The binder covers a mostly helical surface of a Toprim domain-containing protein from a Candidatus Bathyarchaeota archaeon. Hydrophobic side chains lie among charged and polar ones there, and an 86-residue minibinder meets them mainly with its second and third helices.

Target sequence: MKLSHQRKEALNELKQLLCELDKYVDVVIVEGLRDVESVKALGCTANLDVLSHTGVNDFDLADELTAKYSNVLVLTDFDEEGLNLNKRFTGILEHKGAHVETGLRLRIGRLMAQIGVYAIESLDNIADTSV

Starting binder: QLSNKEYAKLFLDLAEAAKKIAERKGMLEDDKKAFKAVRMIGLTMLIEGAELSVSELKKVVNSAKDMVDDPELKELYQTGLDILSQ

The predicted pose of the binder on its target:
């Protein structure tokens, strides 16, 4: 199977970005543990945490994150639920004084769209597949 | 020049039109991936308020055009590219 030139370039750019993420952000927040596994498989070098902590609401999680980190990437899925979650949690973090890297999220989303994937957990499939 | 909301609407309309053509013609997996990618970016602009340059928007639509083989789908995405070029 052939990956188009544009899709190959987007995949390479995404891998390079993830490989260097620790240079841009203190932490990457994903929805759950399967997402952590997927971004690690694609070479993510930044610290990782999840939104789905048992017994921890979004405000308490944001308190913990802003006490420890200054630059945060919030990387939820790009479906409607994930988009709304991203908007909400970004607002909480920014209200508490963190800098949220919304430009990086947008760049990752564009690259994922160019590759043809929609969920963060699907990224490990890309490493092994040409489309 | 379009506003961010108008670009979002364009992408959502393109994705819906592409979905309808694909359904009529026996939707292929790559056809589905293509219109879902366009819809994904349209929703990101609408919900998160993300702003993409016209160059970046064209990259998304051109990638969708490359994913599909059907001439009617390619023509639809080309119409989207033409609108973005205005």

Binder helix 2 lies across target F78, L83, L106, A113 and Y118, while helix 3 faces target R110 and Q114. All structures are computed, and each effect on binding is a judgment from a model's assessment of the interface, with nothing measured. Substitutions always belong to the binder and are made on the parent sequence, the best design up to that round.

## Round 1: positions 33, 43 and 59

What does K33→R + L43→A + K59→Q do to helices 2 and 3?

Result: Predicted affinity is about the same, so the parent stays. Q59 replaces a like-charge encounter with target R110 by a hydrogen bond, but R33 approaches the positive target R7, so the effects may cancel. Position 43 only grazes target L83 either way.

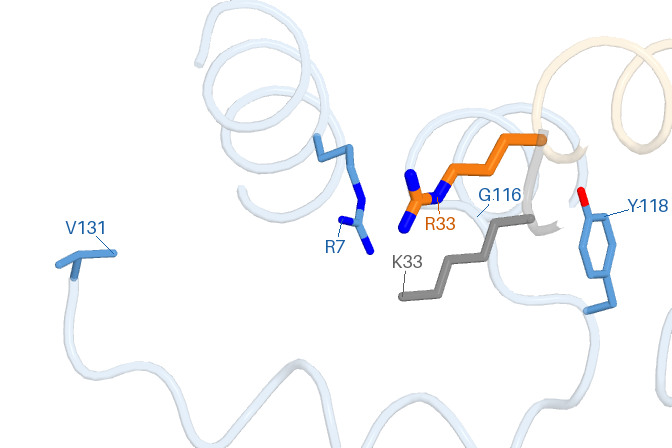
K33→R near target R7 and Y118, with the old side chain gray, the new one orange and target residues blue. In every panel, a dashed line is a polar contact in that particular model; a bond that most other predictions lack is treated as absent in the text.

## Round 2: positions 40, 48 and 66

How does M40→Q + E48→R + D66→M fare in the same helices?

Result: It is strongly disfavored by the calculation, which finds no reliable binding arrangement. In the parent, M40 nestles among target F78, G109, A113 and Y118, and E48 forms a salt bridge with target R105. Making the first polar and the second positive could each be costly. D66 only brushes target Q6.

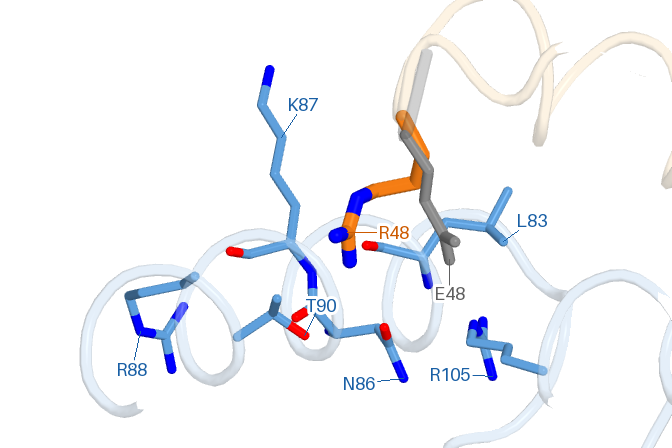
E48→R overlaid on the parent's pose, near target L83, N86 and R105.

## Round 3: position 2

Does L2→M, in the opening loop, matter?

Result: The predicted effect is negligible, and the parent stands. Neither side chain makes lasting contact with the target.

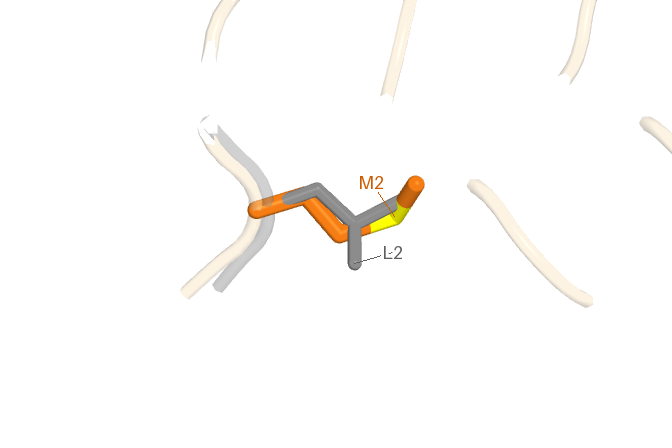
L2→M, with the old binder overlaid on the new pose and no target residue close enough to draw.

## Round 4: position 47

What happens with I47→Q, late in helix 2?

Result: This substitution is expected to hurt. I47 rests against target E80, L83 and N84, and its backbone hydrogen-bonds to target K87. Q47 keeps only L83. Despite gains elsewhere on the helix, a flexible polar chain seems to fit less well than a branched hydrophobic one.

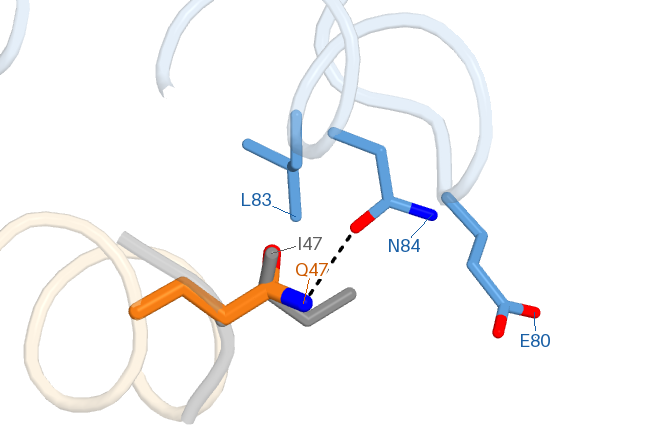
I47→Q beside target E80, L83 and N84.

## Round 5: position 37

How does helix 2 respond to A37→I?

Result: Predicted affinity is lower. Both residues touch target A113, so the contacts offer no clear explanation, though isoleucine may be too bulky here.

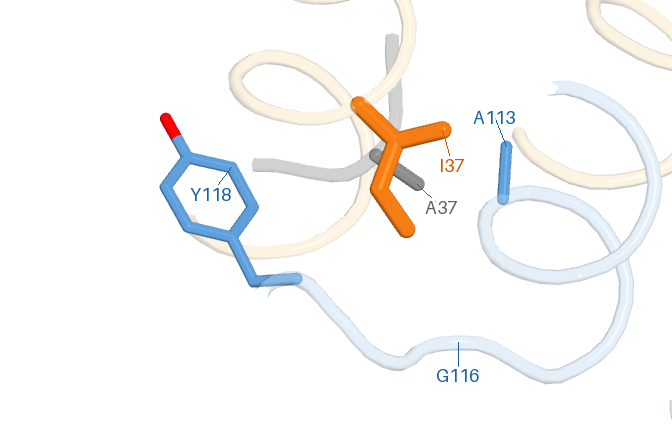
A37→I beside target A113, G116 and Y118.

## Round 6: positions 43 and 48

What follows from L43→F + E48→D, both in helix 2?

Result: The pair is predicted to destabilize the complex greatly. F43 still only skims target L83. D48 keeps the salt bridge to target R105 but, being shorter, loses glutamate's close fit against L83, N86 and R105.

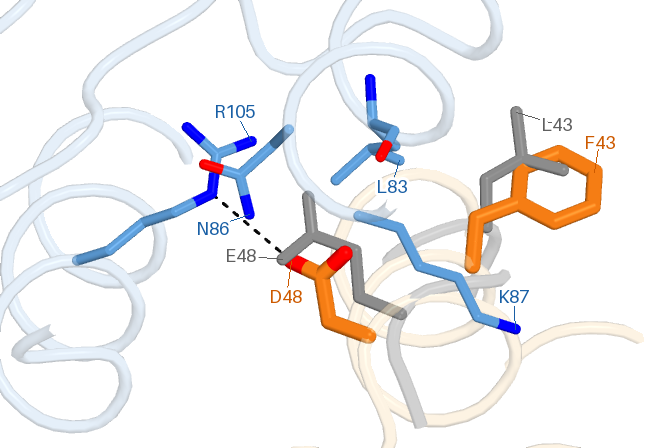
E48→D and L43→F near target L83, N86 and R105.

## Round 7: positions 33 and 48

And K33→R + E48→D, at opposite ends of that helix?

Result: The predicted effect is negative. R33 makes only glancing contact with target M1 and G116, and D48 again retains just its salt bridge. This repeated loss suggests that length matters alongside charge at position 48.

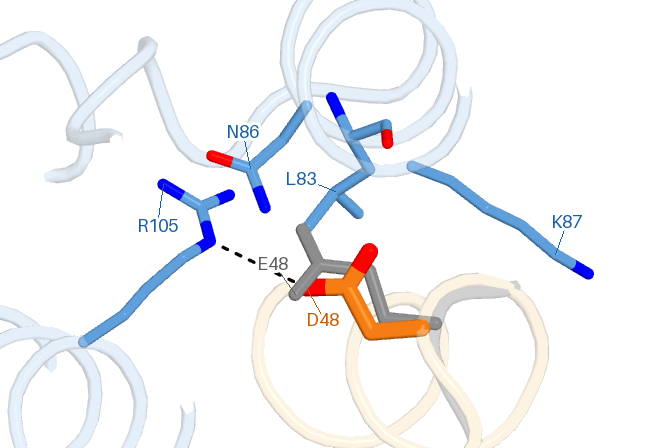
E48→D near target L83, N86 and R105.

## Round 8: position 36

What does K36→R change early in helix 2?

Result: It is expected to help, and the variant becomes the parent sequence. K36 hardly reaches target Y118, whereas R36 lies against it. Arginine's flat guanidinium group suits aromatic rings, which may explain the gain even as binder E48 loses contact with target N86.

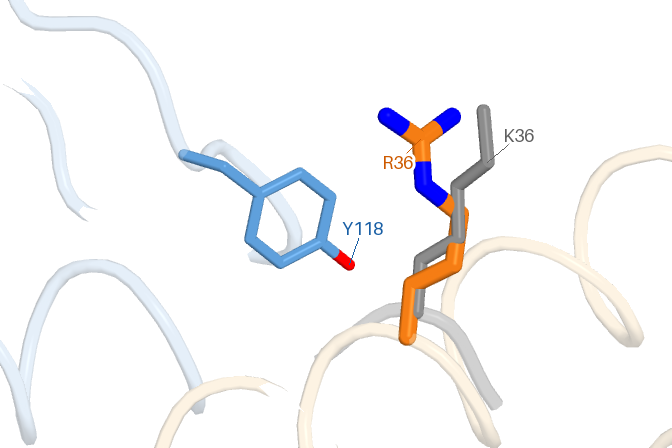
K36→R beside target Y118.

## Round 9: positions 36 and 66

How does R36→K + D66→E, spanning helices 2 and 3, compare?

Result: Predicted affinity is much lower. K36 stays against target Y118 this time, but E66 merely touches target Q6, where the parent's D66 makes a hydrogen bond. Binder E56 also loses its close fit with target R110. These losses may contribute, though neither substitution can be singled out.

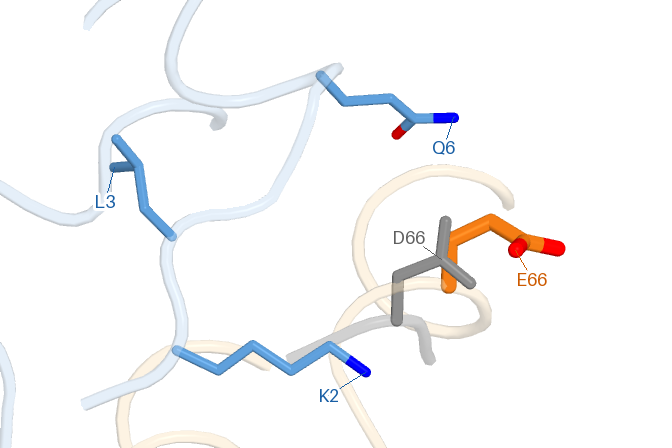
D66→E near target K2, L3 and Q6.

## Round 10: positions 47, 48 and 51

What comes of I47→L + E48→L + E51→S, where helix 2 runs into a loop?

Result: The combination is expected to hurt badly. L47 keeps target L83 but loses N84 and the backbone bond to K87. Uncharged L48 gives up the salt bridge with target R105 and touches K87 and T102 instead. Position 51 remains marginal.

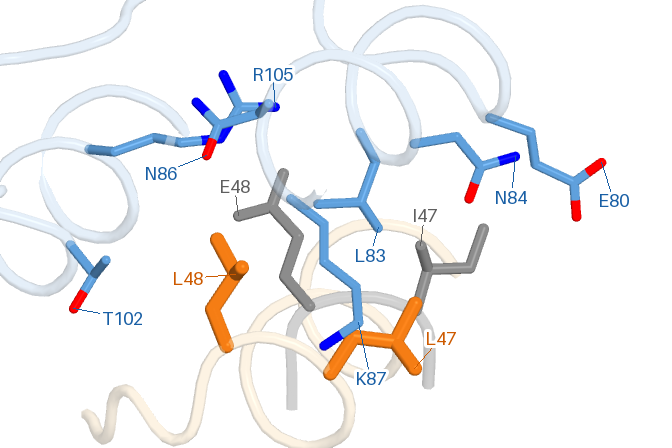
E48→L and I47→L near target L83, K87, T102 and R105.

## Round 11: positions 28, 36 and 50

What about L28→K + R36→K + A50→G, in helix 2 and its flanking loops?

Result: The calculation favors this set, and it is carried forward. K28 has no persistent target contact, K36 holds on to target Y118, and G50 largely withdraws from target L106. Binder E48 and V60 gain contact with target N86 and R110, respectively. The cause is unclear, but arginine appears dispensable at position 36.

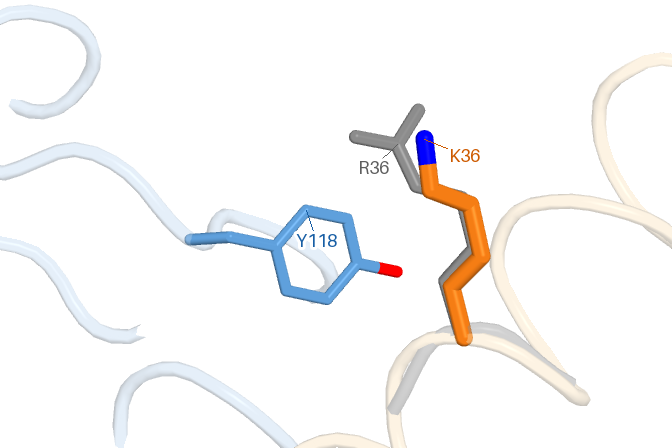
R36→K beside target Y118.

## Round 12: positions 41, 48 and 59

How do helices 2 and 3 take I41→A + E48→Y + K59→Q?

Result: The predicted effect is strongly negative, and the binder cannot be placed with confidence. Alanine trims a side chain that rests on target A113, and tyrosine removes the charge that pairs with target R105. Either seems a likelier cause than Q59, which is part of round 1's neutral set.

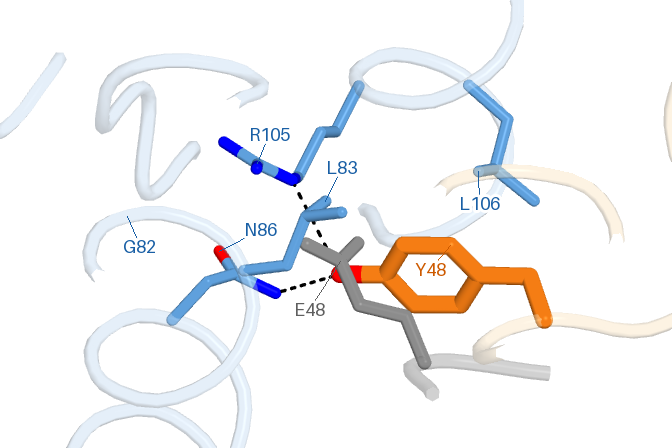
E48→Y near target L83, N86, R105 and L106.

## Round 13: positions 9 and 37

What is the effect of K9→Q + A37→S, in helices 1 and 2?

Result: The pair is predicted to stabilize the complex and joins the parent sequence. Position 9 stays off the interface. S37 keeps alanine's contact with target A113, adds a hydrogen bond to that residue's backbone, and also bonds to target Y118. A small hydroxyl-bearing side chain plausibly suits this spot, although it is not tested alone.

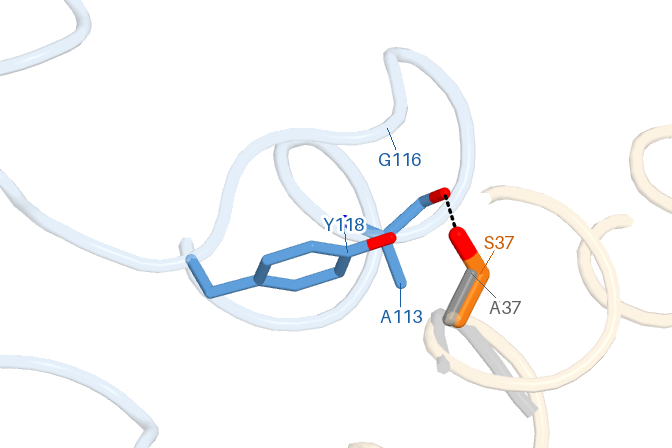
A37→S beside target A113, G116 and Y118.

## Round 14: positions 44, 52 and 62

What does T44→L + L52→M + N62→Y do across helix 2, the next loop and helix 3?

Result: Predicted affinity hardly moves, and the parent is retained. L44 adds target F78 to its contacts with L83 and L106, and M52 reaches target R110. Perhaps offsetting this, Y62 touches target Q6 without asparagine's hydrogen bond, and binder I41 and V60 slip off R110.

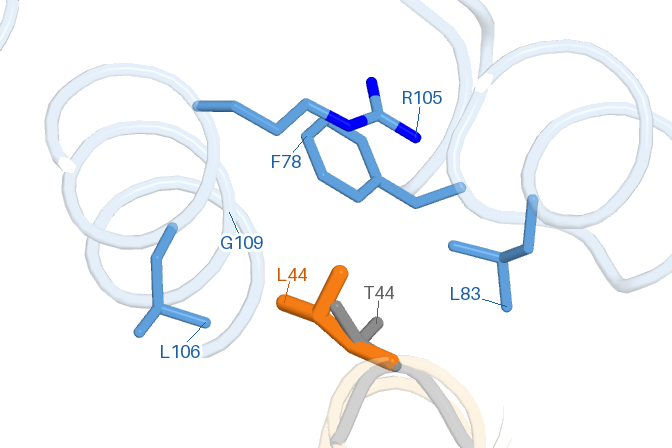
T44→L among target F78, L83 and L106.

## Round 15: positions 48 and 62

How does E48→D + N62→K, in helices 2 and 3, turn out?

Result: It is disfavored by the calculation. D48 keeps the bridge to target R105 and hydrogen-bonds to N86, but no longer nestles against them. K62 loses the hydrogen bond to target Q6, and binder I47 loses its backbone bond to target K87.

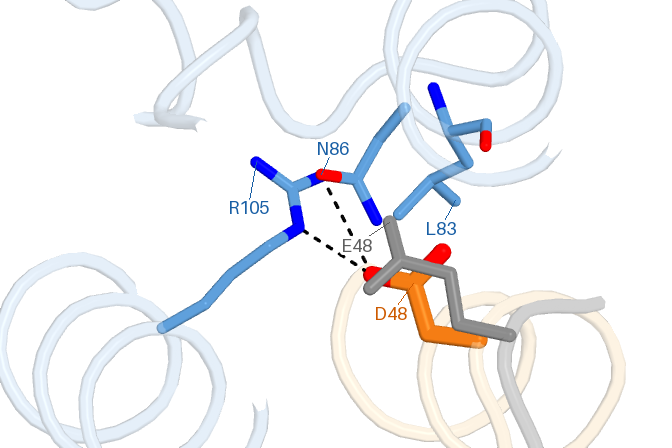
E48→D near target L83, N86 and R105.

## Round 16: positions 41, 47 and 67

What happens to those helices with I41→L + I47→L + M67→E?

Result: Predicted affinity falls sharply, even though L41 preserves isoleucine's contacts and E67 gains a salt bridge with target R7. L47 loses target N84, binder S37 loses its bond to target A113, and binder M40 leaves target G109. Altered branching may disturb how helix 2 sits.

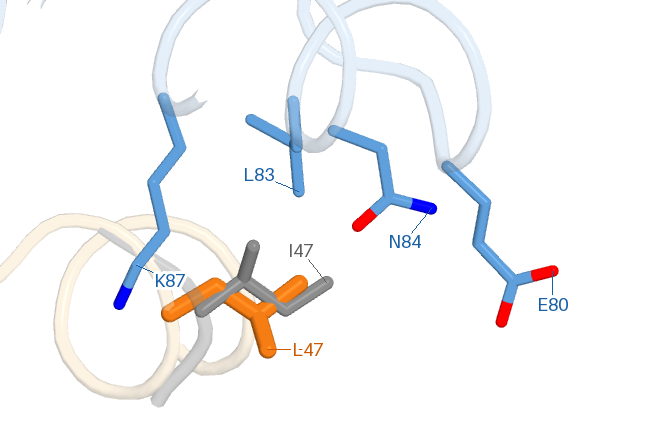
I47→L near target L83, N84 and K87.

## Round 17: positions 37, 62 and 67

What does S37→A + N62→K + M67→N bring to helices 2 and 3?

Result: These substitutions are expected to hurt considerably. A37 cannot make serine's side-chain hydrogen bonds, K62 gives up the bond to target Q6, and N67 only brushes target R7, where methionine lies snugly. New contacts from binder K59 and D66 apparently fail to compensate.

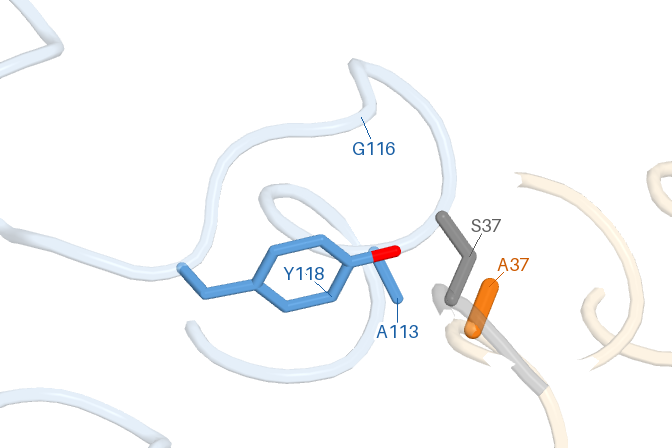
S37→A beside target A113, G116 and Y118.

## Round 18: positions 40, 52 and 67

How does M40→S + L52→I + M67→I fare across helix 2, the next loop and helix 3?

Result: The complex is predicted to be much less stable. I52 and I67 keep their contacts with target L106 and R7. S40 trades methionine's broad contact for a hydrogen bond to the backbone of target F78, making lost hydrophobic burial the likeliest explanation.

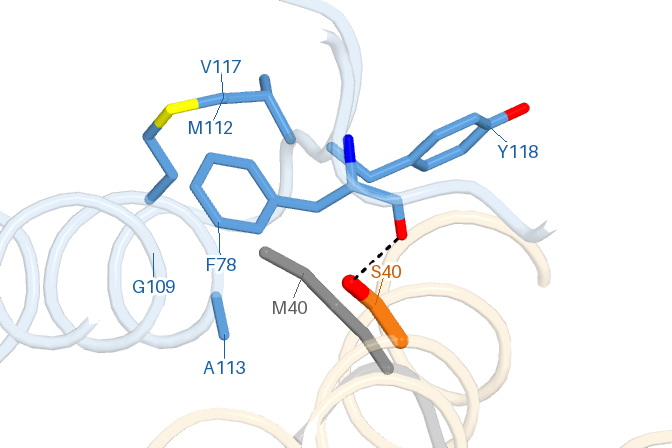
M40→S near target F78, G109, A113 and Y118.

## What the predictions favor

The best design comes from round 13 and carries K9→Q + L28→K + A37→S + A50→G. Its interface is confidently modelled, and its predicted affinity is far higher than the starting binder's.

Final binder: QLSNKEYAQLFLDLAEAAKKIAERKGMKEDDKKAFKSVRMIGLTMLIEGGELSVSELKKVVNSAKDMVDDPELKELYQTGLDILSQ

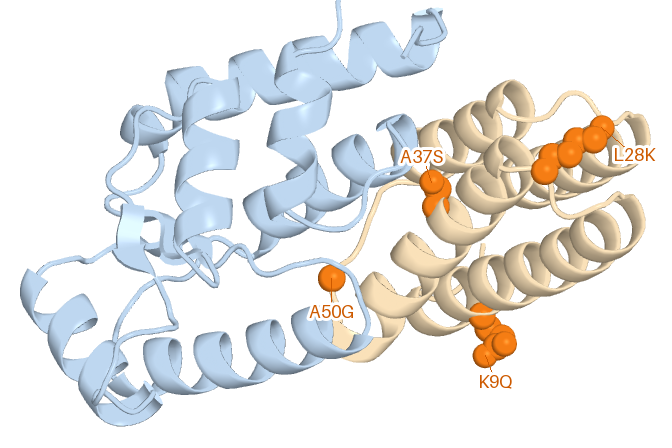
The final complex, with the target pale blue, the binder pale orange and side chains that differ from the start as orange spheres.

Binder helix 2 carries the core of the interface. The predictions favor a long hydrophobic methionine at 40 between target F78 and Y118, isoleucine at 47 against target L83 and N84, and glutamate at 48 to pair with target R105. Position 37 appears to suit a small hydrogen-bonding residue such as serine, and position 36 a lysine or arginine lying against target Y118.

Around this core, the favored design keeps binder I41, T44 and L52 along target A113, R110 and L106. In helix 3, E56 pairs with target R110, N62 and D66 hydrogen-bond to target Q6, and M67 rests on target R7.

The clearest things to avoid are bulk at 37 and glutamine at 47, each disfavored on its own. Polar residues at 40, leucine at 47, any tested replacement of E48, and lysine at 62 also look unpromising, though that evidence comes only from combined substitutions.